# Mutating a minibinder against a periplasmic heavy metal sensor

The target is a periplasmic heavy metal sensor from a Gammaproteobacteria bacterium.

Target sequence: MKKLTLLLSLLILIPFLSADHHKGDRGEMRMKMWQAKLKVDLAELKGPPSLAMLEKKKANRLADLDLLINSGKYKEGELKRIKAMREKLMERELPSQEALNERHDRRLKMAKSKMRNRGEMLNRKHRNEGRKRDMRDRNEWEKRRNRPRKR

Starting binder sequence: SEEEEEDEEEVERVEREIMELAMDPDLSEEGLFSSIVRIRLAAKSARAREAVIPYIEAFLQLFP

This is the structural model for those sequences.
């Protein structure tokens, strides 16, 4: 768990670490990686994948993992971890289309909540500063955000 | 040594290639994984092969 967290941090931070060696290029790669992940996440939020697509995805990943496993030349423990990941993937039941739709709805809701949390954190920062000045600024800010809509 | 310098250069190249692929807007999730696996298969040094494993593990954690 600590190792995995560190590796995930390294994956996310690998452009940062590399930037120490190639400042401009590394910074651009970090931004490109973030943009690519965002694009994938947004594509997933556009709609749920079909079950057939997930079956093909699982089959392709298992095939790639088999290639990886059979390639050889691993350190002690590396192959075991990869085989465990393959086993976990193989044992994972694919959800029904209905479950995929619900997962899509949850992911969309979570993405919206993340954006809202960002705005709320900024609002909280403004409110704390406004407390020292005047509650009126906070009230006006909320009015603009909660402006009544014609129904 | 010269061999160690070549291994270090391969590691840097491999990691750069993976990062560039992760940033490719035209590359699908499946295409990215296949490419990372192929980079591991083509790696010549033990250090480069080792360097790819964390990316494979991280990918499988992020995109189950």
């Amino acid at each position: 768990m600590k190792k995995l967290t560190l590796l995930l941090s390294l994956l996310i931070l690998i452009p940062f670490l590399s930037a120490d060696h190639h400042k401009g290029d590394r910074g651009e790669m970090r931004m490109k990686m973030w943009q690519a992940k965002l694009k994938v996440d947004l594509a997933e939020l556009k709609g749920p994948p079909s079950l057939a697509m997930l079956e093909k995805k699982k089959a392709n990943r298992l095939a790639d993992l088999d290639l990886l496993i059979n390639s050889g030349k691993y350190k002690e423990g590396e192959l075991k971890r990869i085989k465990a990941m393959r086993e976990k993937l193989m044992e994972r039941e694919l959800p029904s289309q209905e479950a995929l739709n619900e997962r899509h709805d949850r992911r969309l809701k979570m993405a919206k909540s993340k954006m809202r949390n960002r705005g709320e954190m900024l609002n909280r920062k403004h409110r704390n500063e406004g407390r020292k000045r005047d509650m009126r600024d906070r009230n006006e800010w909320e009015k603009r955000r909660n402006r009544p809509r014609k129904r | 040594s010269e061999e160690e310098e070549e291994d270090e250069e391969e590691v840097e190249r491999v990691e750069r290639e993976i990062m560039e692929l992760a940033m490719d807007p035209d590359l699908s999730e499946e295409g990215l994984f296949s490419s990372i696996v192929r980079i591991r298969l083509a790696a010549k040094s033990a250090r480069a092969r080792e360097a790819v494993i964390p990316y494979i593990e991280a990918f499988l954690q992020l995109f189950p």

All structures and binding outcomes here are computed predictions, not experimental measurements.

## 1. Arg16Lys + Glu50Asn + Tyr55Phe

Our model suggests that Arg16Lys + Glu50Asn + Tyr55Phe greatly hinders recognition of the target relative to the template, meaning the best design so far, here the starting binder. The variant cannot be placed reliably on the target. In the template, binder Glu50 forms a salt bridge with target Lys75, while Arg16 and Tyr55 make no lasting contact. Losing that charge is a plausible cause, though the mutations are not tested separately.

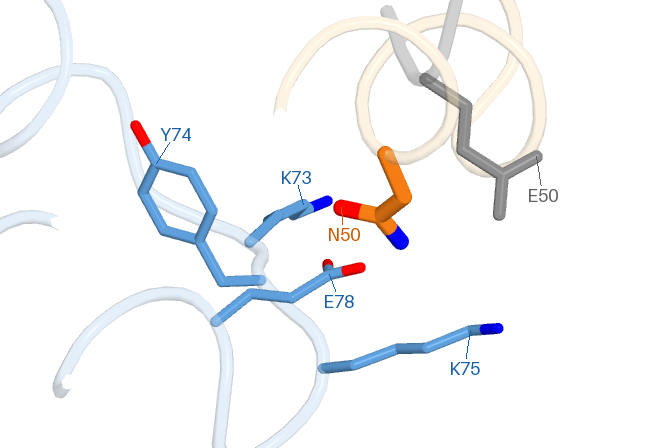
Binder Glu50Asn, with the old side chain gray and the new one orange, beside target Lys73, Tyr74, Lys75 and Glu78 in blue. Only one of the repeated predictions is pictured each time, with dashes for its possible hydrogen bonds; some don't hold up in repeat predictions, and the text doesn't count them.

## 2. Arg16Ser + Phe33Tyr + Glu57Leu

The Arg16Ser + Phe33Tyr + Glu57Leu variant's predicted affinity sinks far below the template's, and no dependable complex emerges. Binder Phe33 ordinarily rests against target Arg61, Asp64 and Leu65, and binder Glu57 pairs with target Arg81. Tyrosine may force a hydroxyl into a snug site, and leucine cannot form the salt bridge.

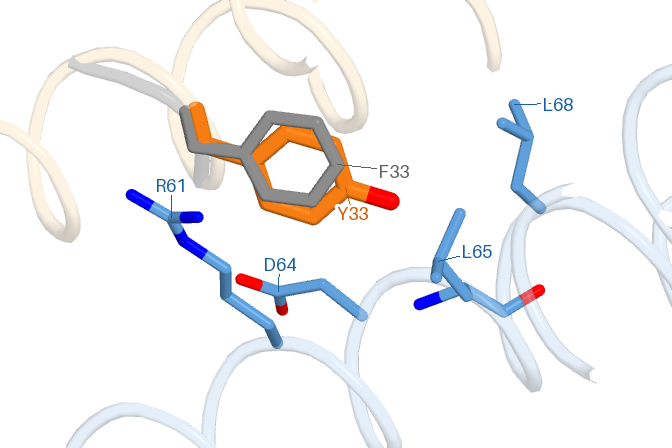
Binder Phe33Tyr, overlaid on the template's pose, with target Arg61, Asp64, Leu65 and Leu68.

## 3. Ala22Met + Pro54His

With Ala22Met + Pro54His, the binder is predicted to hold the target much more loosely. Binder Ala22 only grazes target Met33 and Ala36, and binder Pro54 has no consistent partner. The larger side chains may not fit, but the variant's placement is uncertain and these sparse contacts explain little.

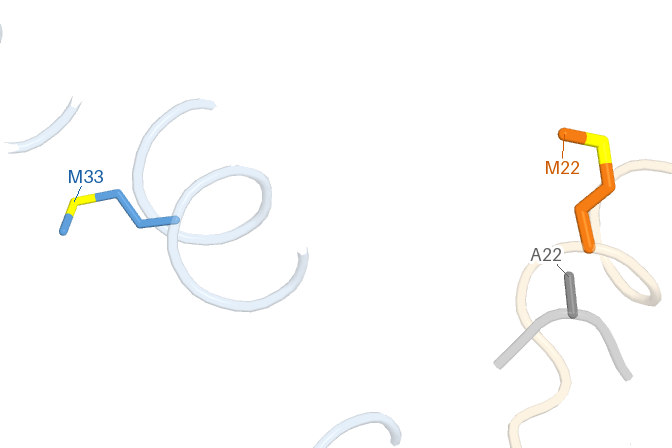
Binder Ala22Met beside target Met33.

## 4. Glu12Gln + Pro54Asp + Leu60Phe

Glu12Gln + Pro54Asp + Leu60Phe in the binder leaves predicted binding about as it is. Binder Asp54 gains a salt bridge to target Arg81, and binder Phe60 reaches target Arg61, Leu65 and Leu89 while keeping leucine's contact with Met85. Position 12 stays out of contact. The binder shifts, however, separating its Ile56 from target Leu68 and its Glu50 from close packing with target Lys75. Gains and losses seem to cancel, and the template stays.

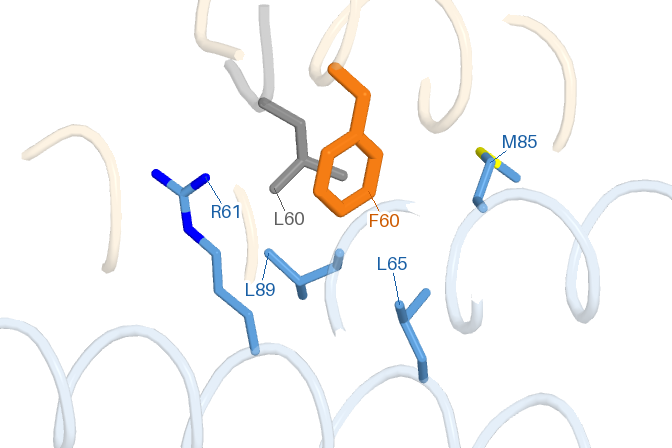
Binder Leu60Phe among target Arg61, Leu65, Met85 and Leu89.

## 5. Met19Phe + Tyr55His

Here is what Met19Phe + Tyr55His does to this binder: it sharply lowers predicted affinity, leaving no trustworthy pose. Binder Met19 lies against target Met29 in the template, whereas binder Tyr55 has no regular contact. A rigid ring may fit poorly where flexible methionine can adapt, although the histidine could also contribute.

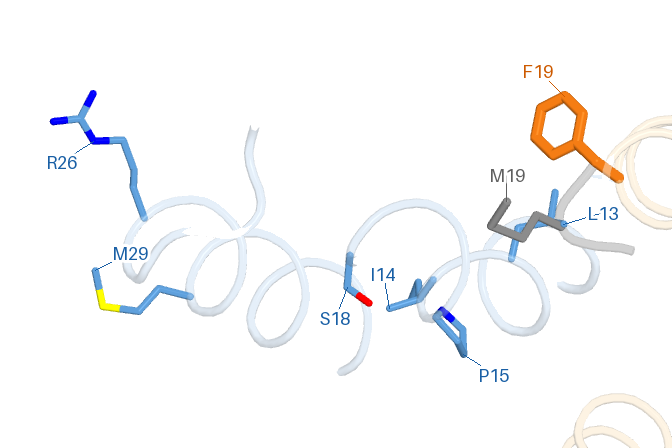
Binder Met19Phe with target residues including Ser18, Arg26 and Met29.

## 6. Glu12Gln + Val37Ile + Ala58Ile

Our model suggests that Glu12Gln + Val37Ile + Ala58Ile greatly enhances recognition of the target. On the binder's third helix, Ile58 reaches target Arg30 and Met33, where alanine has no stable contact. On its second helix, Ile37 keeps valine's partners, target Asp64 and Leu68. Binder Gln12 remains uninvolved.

The pose also adjusts: binder Ile18 meets target Met29, and binder Glu30 and Arg40 form salt bridges with target Arg61 and Glu78, respectively. A few contacts go, including the unfavorable approach of binder Arg49 to target Lys73. Added nonpolar packing plausibly helps, but no single mutation can take the credit. All three carry forward as the new template.

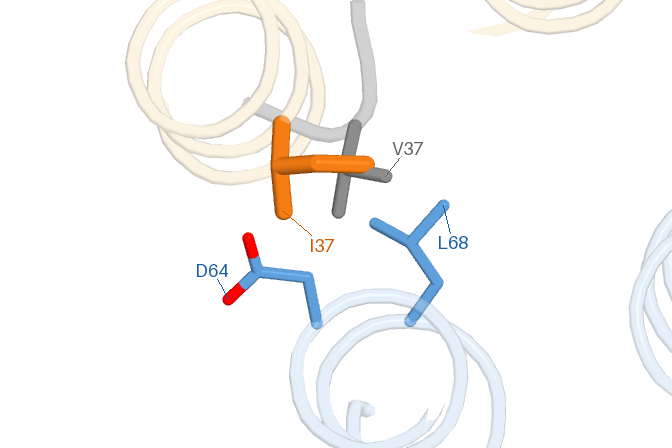
Binder Val37Ile beside target Asp64 and Leu68.

## 7. Glu15Asp + Leu62Arg + Phe63Leu

The Glu15Asp + Leu62Arg + Phe63Leu variant's modelled affinity falls far below the new template's. Binder Leu62 nestles against target Met33 and Trp34, a nonpolar patch that its charged replacement abandons. Position 63 trades target Lys37 and Arg61 for Lys58 and Arg92, and the shifted binder loses first-helix contacts with target Met29. Position 15 escapes the like charge of target Asp25, evidently without compensating.

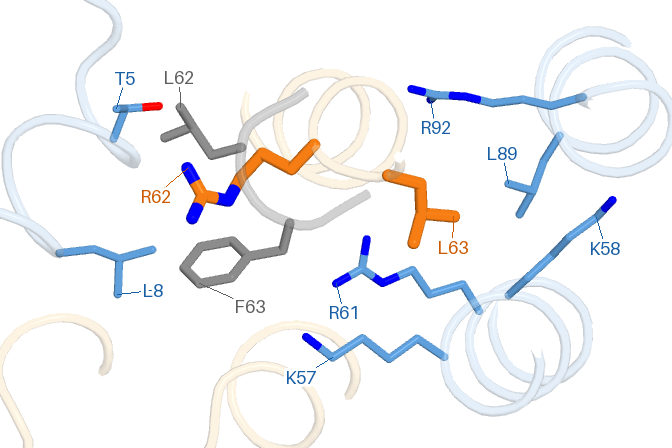
Binder Leu62Arg + Phe63Leu, with the template overlaid on the new pose, near target Lys57, Lys58, Arg61 and Arg92.

## 8. Glu57Trp + Phe63Gln

With Glu57Trp + Phe63Gln, the binder is expected to bind more loosely. Binder Trp57 touches target Met85 and Lys88 but forfeits glutamate's salt bridge to target Arg81. Binder Gln63 merely brushes target Lys57, giving up phenylalanine's contacts with target Lys37 and Arg61 as the pose moves. Either loss could account for the decline.

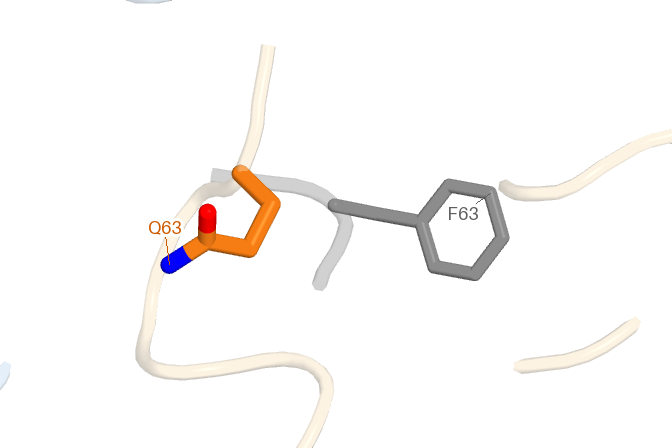
Binder Phe63Gln, with the template overlaid on the new pose and no target residue near enough to draw.

## 9. Ile37Gly + Ile58His + Leu62Val

Ile37Gly + Ile58His + Leu62Val lowers predicted affinity steeply, and the model finds no convincing pose. Glycine removes the side chain lying against target Asp64 and Leu68 and tends to destabilize helices. Histidine brings a polar ring to the site by target Arg30 and Met33, while valine has less reach toward target Trp34. Any of these could cost packing.

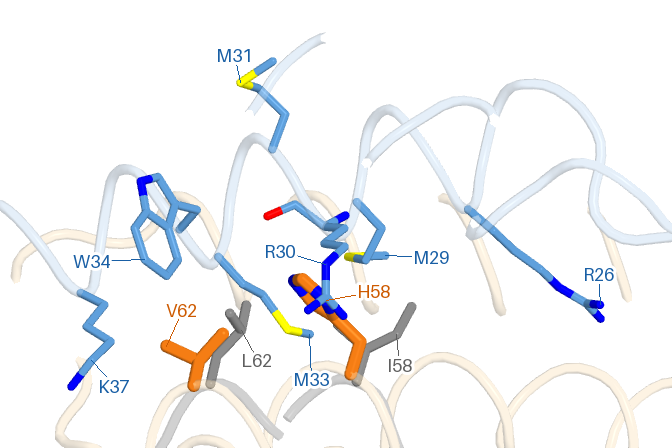
Binder Ile58His + Leu62Val, overlaid on the template's pose, near target Arg30, Met33, Trp34 and Lys37.

## 10. Leu41Arg + Leu62Met

Leu41Arg + Leu62Met in the binder greatly weakens computed binding, leaving its position unresolved. Leu41, on the binder's second helix, contacts target Leu67 and Leu68, which would be poor neighbors for a charge. Methionine is a milder change beside target Met33 and Trp34, so arginine is the likelier cause.

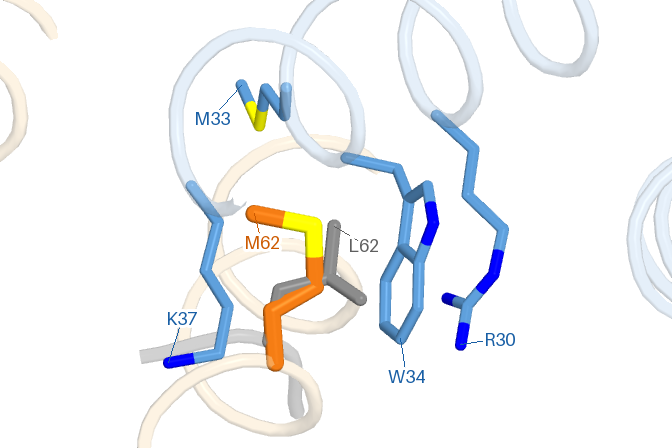
Binder Leu62Met, overlaid on the template's pose, with target Arg30, Met33, Trp34 and Lys37.

## 11. Glu30Lys + Glu50Leu

Our model suggests that Glu30Lys + Glu50Leu severely hinders recognition, with no reliable complex. Binder Glu30 lies along target Lys57 and pairs with target Arg61, so lysine probably turns attraction into repulsion. Replacing binder Glu50 removes a like charge near target Glu78, but any relief is insufficient.

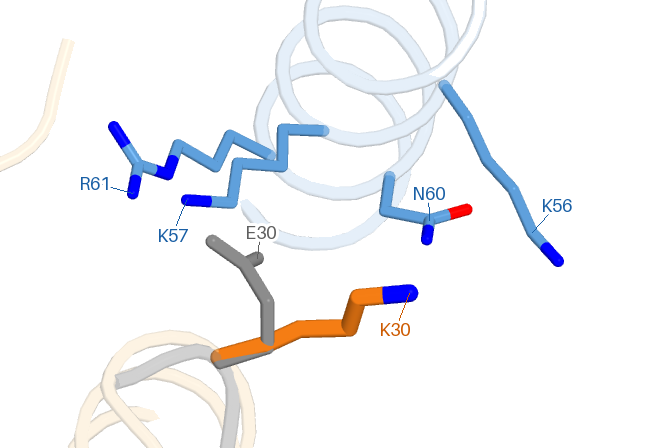
Binder Glu30Lys, overlaid on the template's pose, with target Lys56, Lys57, Asn60 and Arg61.

## 12. Glu30Ala + Leu41Gln

The Glu30Ala + Leu41Gln variant's predicted affinity drops far below the template's, and its pose is uncertain. Alanine cannot keep the salt bridge to target Arg61, while glutamine puts a polar amide where leucine meets target Leu67 and Leu68. This design cannot separate the electrostatic cost from the hydrophobic one.

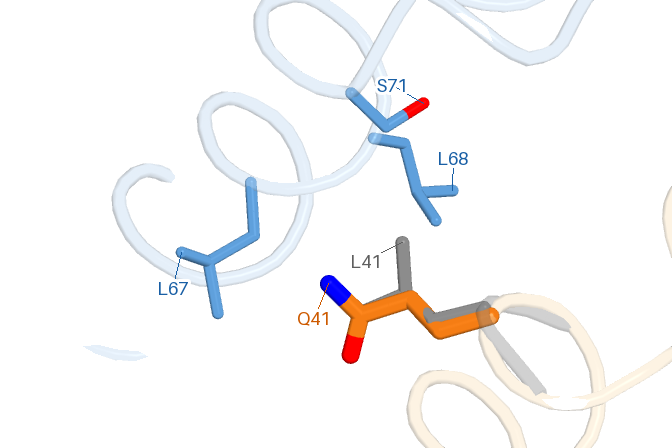
Binder Leu41Gln, overlaid on the template's pose, with target Leu67, Leu68 and Ser71.

## 13. Leu41Gln + Pro54Ser + Leu60Phe

With Leu41Gln + Pro54Ser + Leu60Phe, the binder is predicted to bind far more loosely and has no well-defined placement. In the template, its Pro54 touches target Arg26 and its Leu60 touches target Met85. Leu60Phe is tolerated in design 4, albeit in a different background. Suspicion therefore falls on glutamine beside the target's leucines, without clearing the serine.

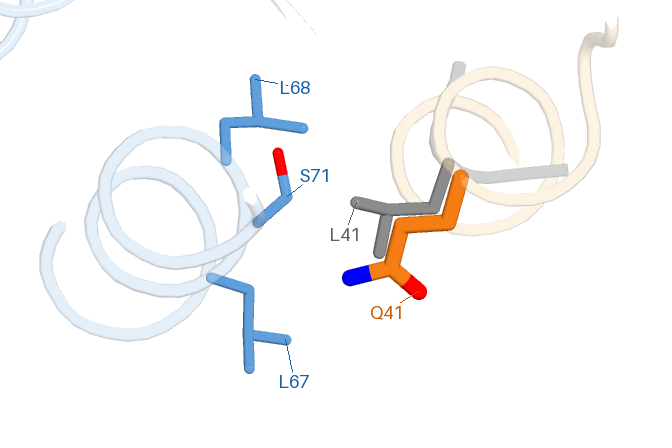
Binder Leu41Gln near target Leu67, Leu68 and Ser71, with this variant superimposed on the template's pose.

## 14. Ile58Trp + Phe63Asp

Ile58Trp + Phe63Asp in the binder strongly weakens predicted binding. Despite its size, binder Trp58 only skims target Ala36, losing isoleucine's packing with target Arg30 and Met33. Binder Asp63 keeps none of phenylalanine's contacts. The binder moves, parting its Phe33 from target Leu65, which suggests that a local misfit can disturb distant contacts.

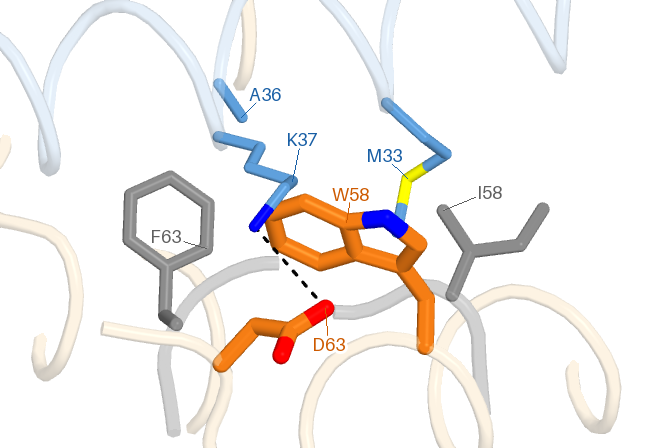
Binder Ile58Trp + Phe63Asp, with the template overlaid on the new pose, near target Met33, Ala36 and Lys37.

## 15. Met19Leu + Ile53Leu + Ile56Leu

Here is what Met19Leu + Ile53Leu + Ile56Leu does: it keeps predicted affinity roughly unchanged. Binder Leu19 retains target Lys32 but loses Glu28 and Met29. Binder Leu53 adds target Met85 to its neighbors Glu78, Arg81 and Ile82, and binder Leu56 stays on that same methionine. These similarly sized nonpolar swaps appear tolerated together, but are not carried forward.

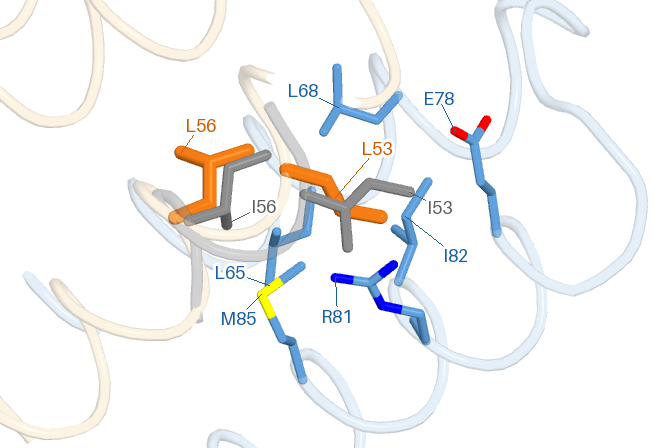
Binder Ile53Leu + Ile56Leu with target Leu65, Leu68, Glu78, Arg81, Ile82 and Met85.

## 16. Arg49Pro + Ile58Phe

Our model suggests that Arg49Pro + Ile58Phe greatly hinders recognition, and it cannot settle on a pose. Binder Arg49 leans on target Lys73 from within the third helix, which proline may distort. Phenylalanine may also be too bulky for isoleucine's place against target Arg30 and Met33.

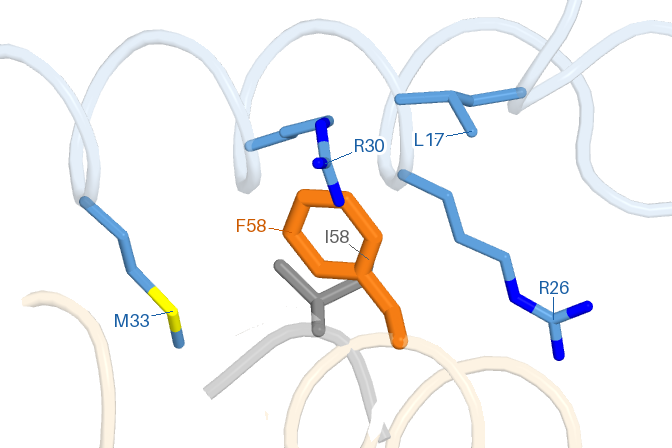
Binder Ile58Phe, overlaid on the template's pose, with target Leu17, Arg26, Arg30 and Met33.

## 17. Glu50Asn + Phe63Tyr

The Glu50Asn + Phe63Tyr variant's computed affinity sinks far below the template's, with no credible bound arrangement. Binder Glu50 sits against the like-charged target Glu78, and binder Phe63 against target Lys37. Neutralizing the first and adding a hydroxyl to the second look mild, so these contacts do not explain the size of the loss.

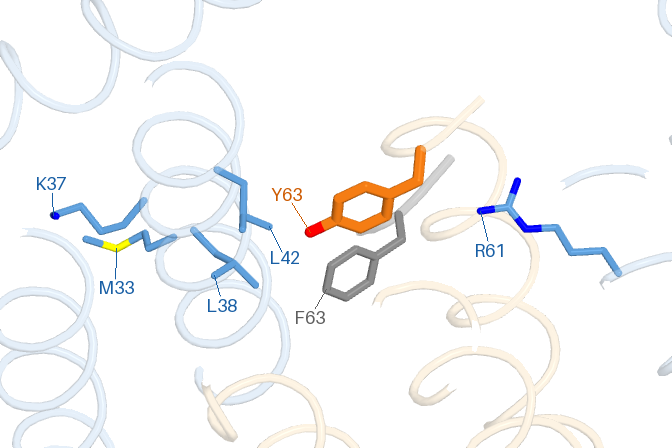
Binder Phe63Tyr with target Met33, Lys37, Leu38, Leu42 and Arg61.

## 18. Ala46Glu + Pro54Asp

With Ala46Glu + Pro54Asp, the binder is predicted to bind more tightly. Where proline simply touches target Arg26, binder Asp54 forms salt bridges with target Arg26 and Arg81. Binder Glu46 rests against target Lys75, whereas alanine only grazes target Glu78, and binder Met23 gains target Gln35.

Acidic side chains plausibly suit this basic surface. Pro54Asp also appears in design 4, with no net gain and no bridge to target Arg26, so its value may depend on the pose or the accompanying mutations. Both mutations join the template.

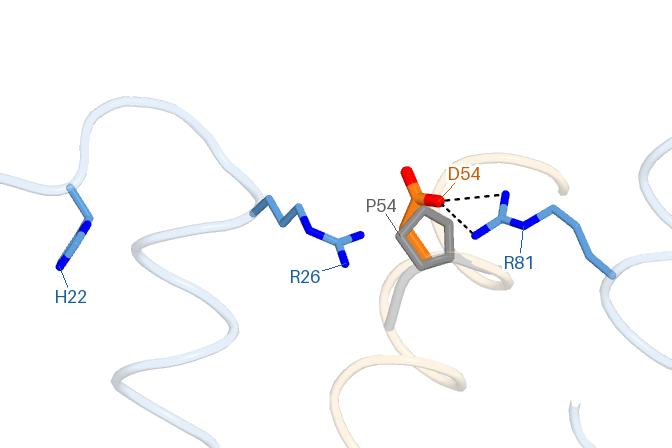
Binder Pro54Asp with target His22, Arg26 and Arg81.

## 19. Glu15Tyr + Leu41Gln

Glu15Tyr + Leu41Gln in the binder greatly weakens predicted binding and leaves the pose in doubt. Tyrosine removes a like charge beside target Asp25 but adds bulk. Glutamine again replaces the leucine facing target Leu67 and Leu68, and its recurrence in poor designs suggests that this patch needs a nonpolar partner.

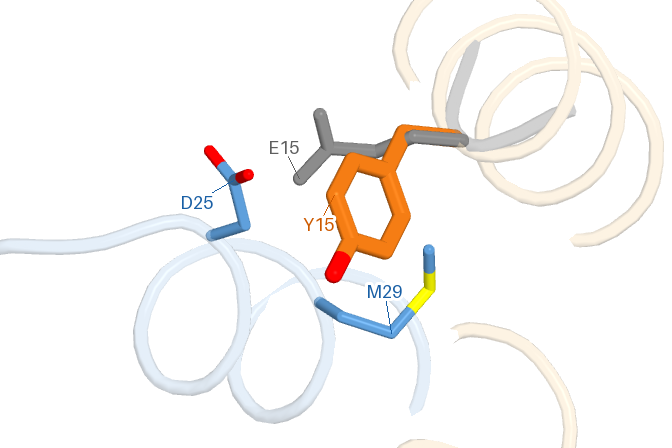
Binder Glu15Tyr, overlaid on the template's pose, with target Asp25 and Met29.

## What the predictions favor

The best overall is design 18, predicted to bind far better than the starting binder. It carries Glu12Gln + Val37Ile + Ala46Glu + Pro54Asp + Ala58Ile, and its interface is modelled with confidence.

Final binder sequence: SEEEEEDEEEVQRVEREIMELAMDPDLSEEGLFSSIIRIRLAAKSERAREAVIDYIEIFLQLFP

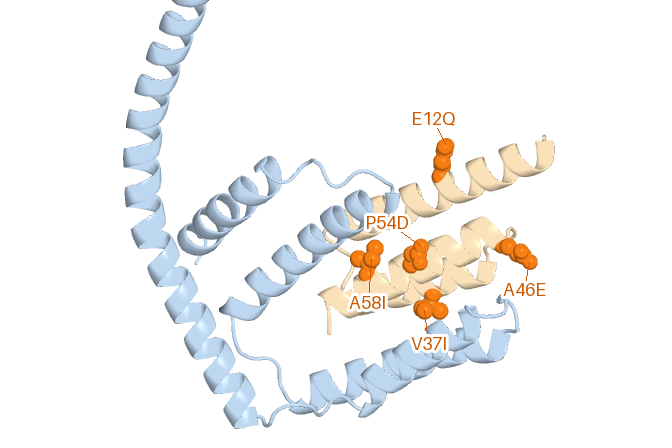
The final complex, with the target pale blue, the binder pale orange and side chains that differ from the start as orange spheres.

The predictions favor well-fitted nonpolar side chains. On the binder's second helix, Phe33, Ile37 and Leu41 cover the target from Arg61 to Leu68. Binder Ile58, Leu62 and Phe63 engage target Arg30, Met33, Trp34 and Lys37. Binder positions 19, 53 and 56 appear more forgiving, accepting leucine together.

Around this packing, they favor acidic side chains facing the target's basic ones: binder Glu29 and Glu30 by target Lys57 and Arg61, binder Glu46 and Glu50 by target Lys75, and binder Asp54 and Glu57 by target Arg81, with Asp54 also reaching target Arg26.

They disfavor binders with polar or charged residues at 41, aromatic rings at 58, replacements for Leu62 or Phe63, loss of the glutamates at 30, 50 or 57, or helix breakers at 37 and 49. Because every design combines mutations, each of these preferences remains an inference.